# Nanobody substitutions against the ATP synthase epsilon chain

The target was a bacterial ATP synthase epsilon chain: MANTFHCSVVTPERAVLETDATLVVFPAWDGEVGIMRGRAPLLTRMGIGLLRVKAEGGETLALYVDGGFAQMVDDKLTILTEQAKDPADLDPEEAQRLLAEAREMKATDPRAFQLRQAALERARVQRRLTSQ

The starting nanobody, numbered sequentially along its chain, was: EVQLVESGGGLVQPGGSLRLSCAASGFTFRLYSMSWVRQAPGKGLEWIGRISFFGRPYYNPSLKSLVTISRDNSKNTLYLQMNSLRAEDTATYYCARESISLQDISPEMDIWGQGTTVTVSS

The predicted pose of the binder on its target:
Amino acid sequence: MANTFHCSVVTPERAVLETDATLVVFPAWDGEVGIMRGRAPLLTRMGIGLLRVKAEGGETLALYVDGGFAQMVDDKLTILTEQAKDPADLDPEEAQRLLAEAREMKATDPRAFQLRQAALERARVQRRLTSQ
Amino acid sequence: EVQLVESGGGLVQPGGSLRLSCAASGFTFRLYSMSWVRQAPGKGLEWIGRISFFGRPYYNPSLKSLVTISRDNSKNTLYLQMNSLRAEDTATYYCARESISLQDISPEMDIWGQGTTVTVSS
Repeated sequence: MANTFHCSVVTPERAVLETDATLVVFPAWDGEVGIMRGRAPLLTRMGIGLLRVKAEGGETLALYVDGGFAQMVDDKLTILTEQAKDPADLDPEEAQRLLAEAREMKATDPRAFQLRQAALERARVQRRLTSQ
Repeated sequence: EVQLVESGGGLVQPGGSLRLSCAASGFTFRLYSMSWVRQAPGKGLEWIGRISFFGRPYYNPSLKSLVTISRDNSKNTLYLQMNSLRAEDTATYYCARESISLQDISPEMDIWGQGTTVTVSS
């Protein structure tokens, strides 16, 4: 009996990853969510950060994701995200620019505040991931 | 058994080109990022570049105009194309498998091939 489930990571352009996995950890609003075989059906929003996959053969994979949704049904996990990048493609100078830009954003109403907080979080995550 | 076996080395004249291969077995090749590293006689290890499991190559800036890294997941094979070779490119060339952990995504080279020797000489 395999202790695996299928994991698919998809952007609007293509399927970035298709593999059987024993564990997937993805960013959620207030922490991380872990997925293993037999998890009850789930549909949830993703946050910004690392999606990590322990594949069937023991391999560990990491992808940077920026929002989207995770759906688990019938032992199939589907990750839908606008961005899935190799963490090696993140640029520390760009992360610093994003942080400066986010700090200058105005937060004059609840929507503007949410946009600023998301921009700050995105920049901080990218800075953390590029600083090792 | 996990193995990496390099081939394609040999003697080449300055200005020539050479394509090295790295045959992988015993693991799911398509899910691993892979590296090329070389060692000239009497020198330390020099990183040439890597290719991610996404298929994107990344190069040592000092070498990027001279090398191209590619992979063929259907053949479990990693390639290094070298052009305009010079005497200083004489080295043993190794492929290596990269591994990360859930806690630390910095790559480590956990499995190495035995190497293939390239000699650039008149």

All structures here were computed, and every binding outcome was predicted from them rather than measured.

## Trial 1: Ile100Thr

Ile100Thr, in CDR3, gave a poorer predicted binder than the starting design, which remained the baseline. Isoleucine had rested against target Thr60, Leu61 and Ala62, whereas the threonine variant could not be placed reliably. A smaller, more polar side chain probably covered this stretch of strand less well.

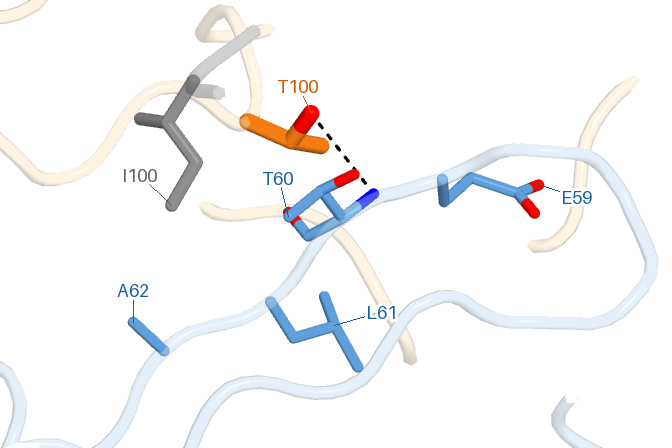
Ile100Thr, with the old side chain in gray, the new one in orange, and target Glu59, Thr60, Leu61 and Ala62 in blue. Only one of the repeated predictions is pictured each time, with dashes for its possible hydrogen bonds; only those that persist from model to model count as bonds in the text.

## Trial 2: Phe54Asn

With Phe54Asn in CDR2, the nanobody was a poorer predicted binder than the baseline. The ring had lain against target Val16, Leu63, Lys85 and Asp86. No dependable arrangement emerged for the variant, but polar asparagine was plausibly a bad match for the nonpolar valine and leucine.

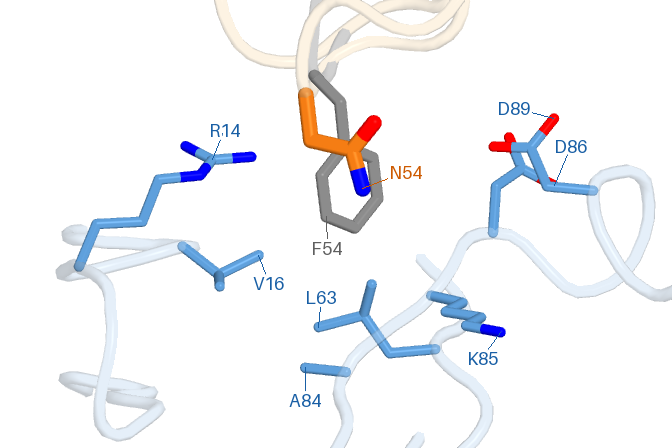
Phe54Asn near target Val16, Leu63, Lys85 and Asp86.

## Trial 3: Leu102Phe

Leu102Phe, in CDR3, produced a far better predicted binder and became the baseline. Leucine had touched target Arg52, Lys54 and Thr60, with a backbone hydrogen bond to Arg52. Phenylalanine kept all of these and also reached target Leu23, Val25 and Val53, suggesting that the broad ring covered hydrophobic strand surface that leucine had left open.

Elsewhere, binder Phe53 gained contact with target Leu17 and binder Phe54 with target Arg14, while binder Tyr58 lost its hydrogen bond to target Asp89.

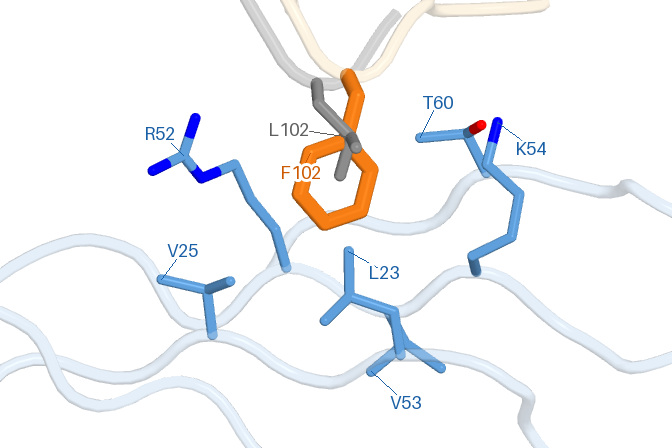
Leu102Phe among target Leu23, Val25, Arg52, Val53, Lys54 and Thr60.

## Trial 4: Ser33Asn + Ser101Pro

The pair Ser33Asn + Ser101Pro made a far poorer predicted binder and was dropped. In CDR1, Ser33 had hydrogen-bonded to target Asp86, while Ser101 in CDR3 had only grazed target Thr60. The variant's placement was uncertain. Asparagine may have crowded a site suited to serine, or proline may have distorted CDR3, but the two effects could not be separated.

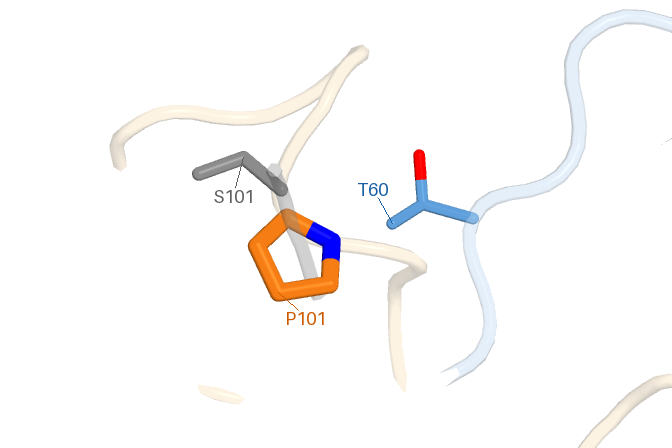
Ser101Pro beside target Thr60, with the variant laid onto the earlier design's pose.

## Trial 5: Arg30Asn

Arg30Asn in CDR1 yielded a poorer predicted binder, so arginine stayed. It had donated a hydrogen bond to the backbone of target Glu18, whereas asparagine made no lasting contact with the target. Asparagine can also donate hydrogen bonds, so its shorter reach was the likely problem.

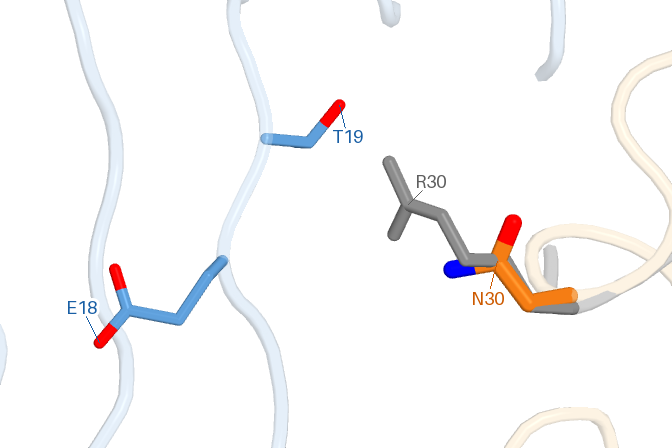
Arg30Asn beside target Glu18 and Thr19.

## Trial 6: Phe54Leu + Tyr58Phe

Together, Phe54Leu + Tyr58Phe gave a better predicted binder, and both CDR2 substitutions entered the baseline. Leu54 kept the backbone hydrogen bond to target Arg14 and still lay against Val16, Leu63 and Lys85, although it lacked the ring's packing against Arg14 and Asp86. Binder Phe58 only brushed target Asp89, against which tyrosine had rested.

These reduced contacts did not explain the gain, and neither substitution could be credited alone. Leucine did appear sufficient for the hydrophobic patch where asparagine had fared badly.

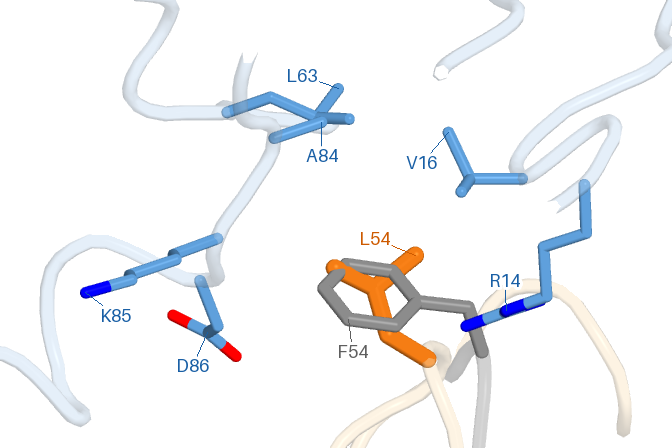
Phe54Leu near target Arg14, Val16, Leu63, Lys85 and Asp86.

## Trial 7: Arg56Gly

The CDR2 variant Arg56Gly was a better predicted binder and took over as the baseline. Both arginine and glycine made only marginal contact with target Asp89. The differences lay nearby, where binder Ser52 gained a hydrogen bond to target Asp86 and binder Leu54 came to rest against that same aspartate. Glycine's backbone freedom may have let the loop settle more closely.

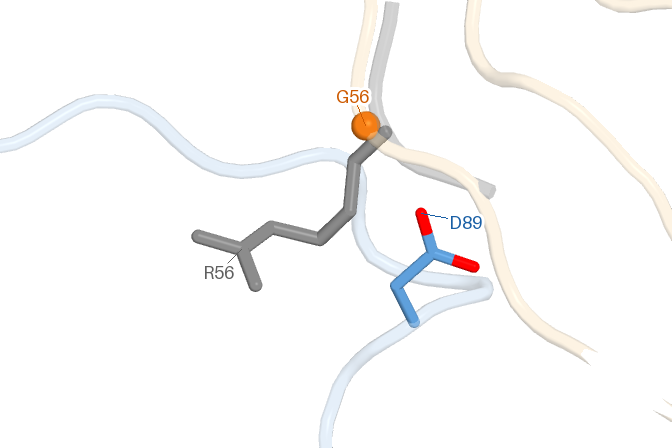
Arg56Gly beside target Asp89.

## Trial 8: Ile105Arg

Ile105Arg in CDR3 left the nanobody a far poorer predicted binder and was not kept. Isoleucine had fitted against target Leu50, Ala62 and Pro87, of which arginine retained only Leu50. Binder Phe102 also lost target Val25, and binder Pro107 lost target Ala88. A long, charged side chain on this nonpolar patch seemed to disturb the surrounding loop.

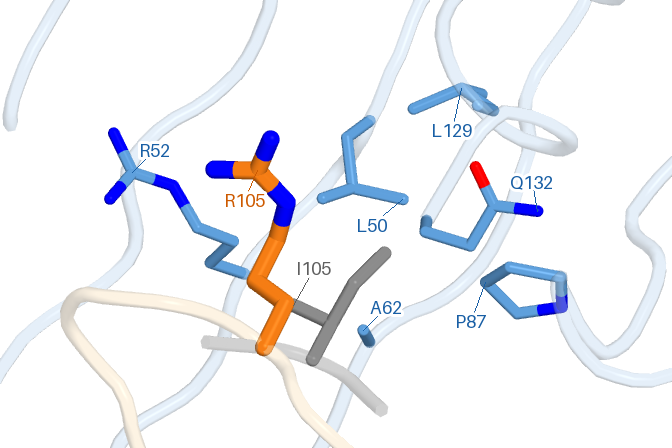
Ile105Arg near target Leu50, Arg52, Ala62 and Pro87.

## Trial 9: Ile105Leu

Ile105Leu resulted in a poorer predicted binder, leaving the baseline unchanged. Leucine touched target Leu50, Arg52 and Ala62 but missed Pro87. Binder Ile100 also lost target Leu61, and binder Pro107 lost target Ala88. Because leucine and isoleucine match in size but branch differently, shape probably mattered here as well as hydrophobicity.

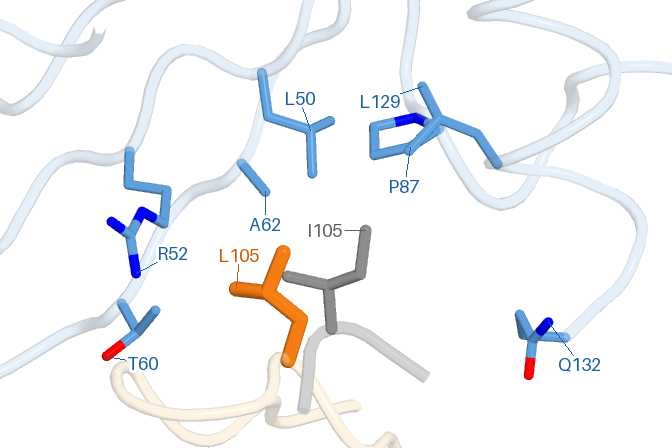
Ile105Leu near target Leu50, Arg52, Thr60, Ala62 and Pro87.

## Trial 10: Phe53Val + Ser101Gln

Combining Phe53Val + Ser101Gln made a poorer predicted binder, and neither was carried forward. In CDR2, Phe53 had spanned target Leu61 and Leu63, while valine reached only Leu61. Binder Gln101, like serine, scarcely met target Thr60. Binder Leu54 picked up target Ala84, but both it and binder Ser52 lost their interactions with target Asp86. Removing the ring was a plausible cause, although it was not tested alone.

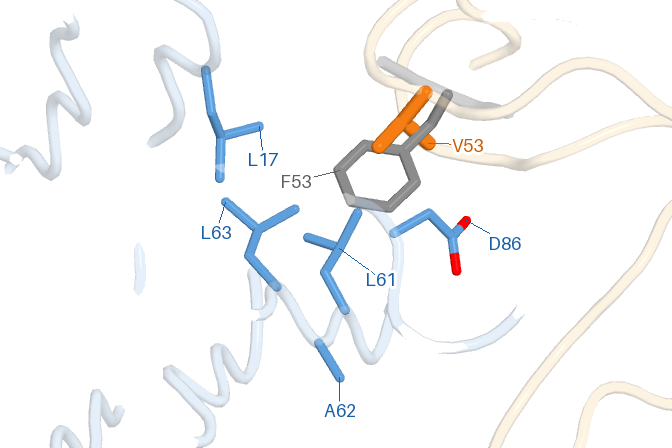
Phe53Val near target Leu17, Leu61, Leu63 and Asp86.

## Trial 11: Phe102Glu

With Phe102Glu, the design was a poorer predicted binder than the baseline. Glutamate lay against target Lys54 and formed a salt bridge with it, but gave up the ring's other contacts and the backbone hydrogen bond to target Arg52. The charge pair apparently could not repay the loss of broad packing.

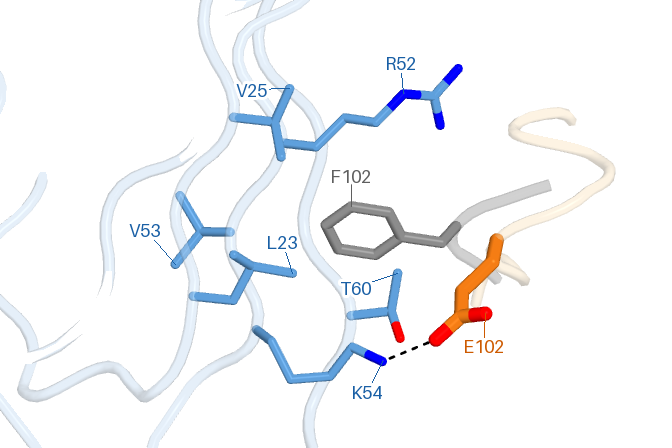
Phe102Glu among target Leu23, Val25, Arg52, Val53, Lys54 and Thr60.

## Trial 12: Phe102Asp

Phe102Asp likewise gave a poorer predicted binder, and phenylalanine stayed. Aspartate's only interaction was a salt bridge to target Lys54, and binder Ile105 lost contact with target Ala62. The short acid matched the local positive charge but presumably left the hydrophobic surface uncovered.

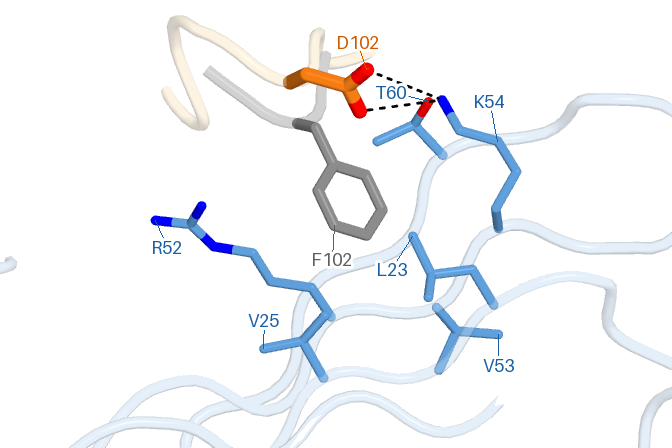
Phe102Asp near target Leu23, Val25, Arg52 and Lys54.

## Trial 13: Arg50Tyr

Arg50Tyr in CDR2 produced a far poorer predicted binder and was set aside. Arginine had formed salt bridges with target Asp86 and Asp89, whereas tyrosine offered just a hydrogen bond to Asp89. Binder Phe58 gained contact with target Asp89, but binder Ser33 lost its hydrogen bond to target Asp86, and binder Pro107 left target Ala88. This acidic patch appeared to need a positive partner, which neutral tyrosine could not supply.

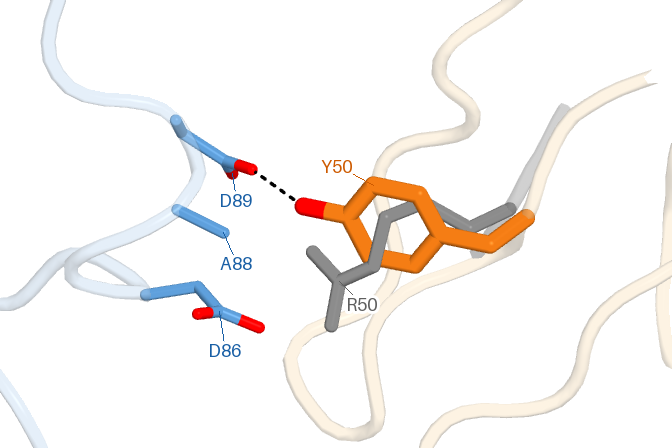
Arg50Tyr beside target Asp86, Ala88 and Asp89.

## Trial 14: Ile100Thr

Ile100Thr, now made on the updated baseline, was again a poorer predicted binder and was not retained. This time threonine could be placed, and it hydrogen-bonded to the backbone and side chain of target Thr60. Those bonds replaced isoleucine's packing across target Thr60, Leu61 and Ala62. Polar groups must shed water to pair at an interface, so the new bonds may have returned less than the nonpolar contact had.

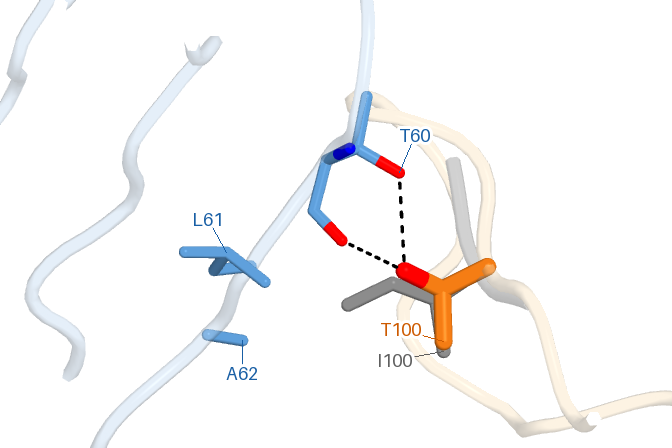
Ile100Thr beside target Thr60, Leu61 and Ala62.

## Trial 15: Phe102Lys

Phe102Lys turned the baseline into a far poorer predicted binder and was discarded. Lysine held none of the ring's contacts and formed no stable ones of its own. Binder Ile100 lost target Leu61 and Ala62, and binder Ile105 lost target Leu50. New contacts from binder Arg30, Phe53 and Ile100 to target Thr19, Asp86 and Glu59, respectively, did not compensate. Repulsion from target Arg52 and Lys54 could explain why lysine cost more than either acid.

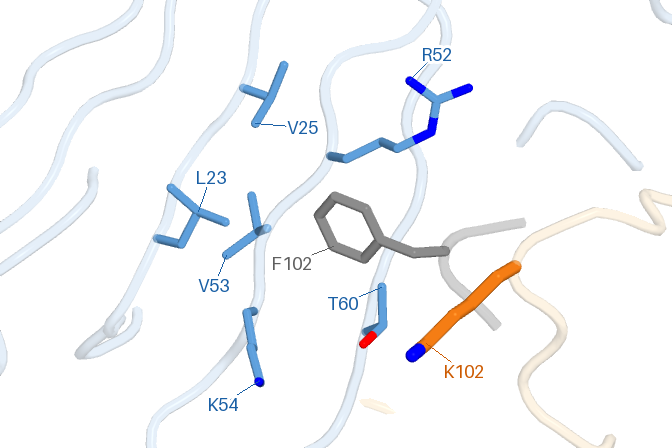
Phe102Lys near target Leu23, Val25, Arg52 and Lys54.

## Trial 16: Phe102Arg

The Phe102Arg variant was a far poorer predicted binder, so the baseline stood. Its complex was too uncertain for contacts to be assigned. The result was nevertheless consistent with the inference from lysine: a positive side chain here both removed the ring's packing and faced like charges on target Arg52 and Lys54.

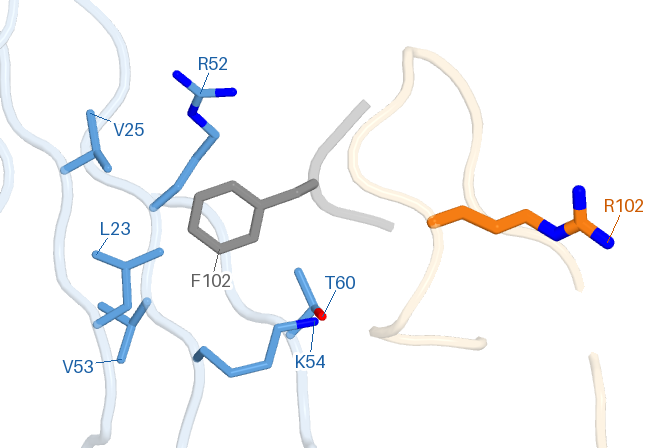
Phe102Arg near target Leu23, Val25, Arg52 and Lys54, with the variant laid onto the earlier design's pose.

## Leu102Phe + Phe54Leu + Tyr58Phe + Arg56Gly

The best design overall carried these four substitutions. It was a far better predicted binder than the starting nanobody, and its interface was modelled with confidence.

Its sequence was: EVQLVESGGGLVQPGGSLRLSCAASGFTFRLYSMSWVRQAPGKGLEWIGRISFLGGPFYNPSLKSLVTISRDNSKNTLYLQMNSLRAEDTATYYCARESISFQDISPEMDIWGQGTTVTVSS

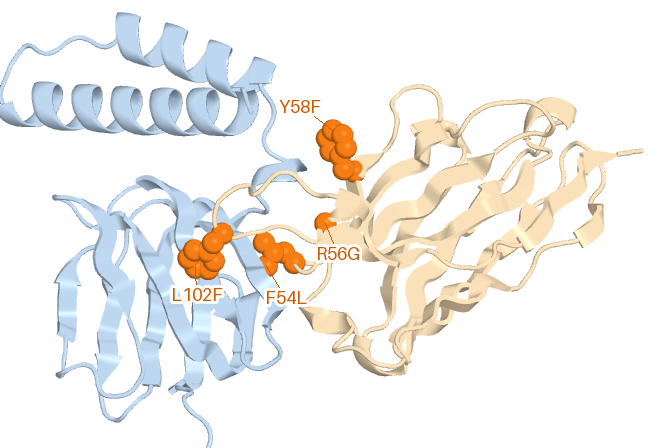
The whole final complex, with the target in pale blue, the binder in pale orange and the side chains that differ from the start as orange spheres.

## What this target wanted from a binder

The predictions favored a hydrophobic CDR3 lying across the target's strands. This meant an aromatic ring at binder position 102 that reached target Leu23, Val25 and Val53, isoleucine at 100 along target Thr60 to Ala62, and isoleucine at 105 against target Leu50, Ala62 and Pro87. In CDR2, the preferred designs had phenylalanine at 53 and a nonpolar residue at 54, both meeting target Leu63, with glycine at 56.

Polar residues were favored where they had definite partners. Binder Arg50 paired with target Asp86 and Asp89, binder Ser33 and Ser52 hydrogen-bonded to Asp86, and the long binder Arg30 reached the backbone of target Glu18.

The predictions argued against charge at binder position 102, especially positive charge, and against arginine or even leucine at 105. They also disfavored small polar residues at 54 and 100, a shorter side chain at 30, and loss of the positive charge at 50.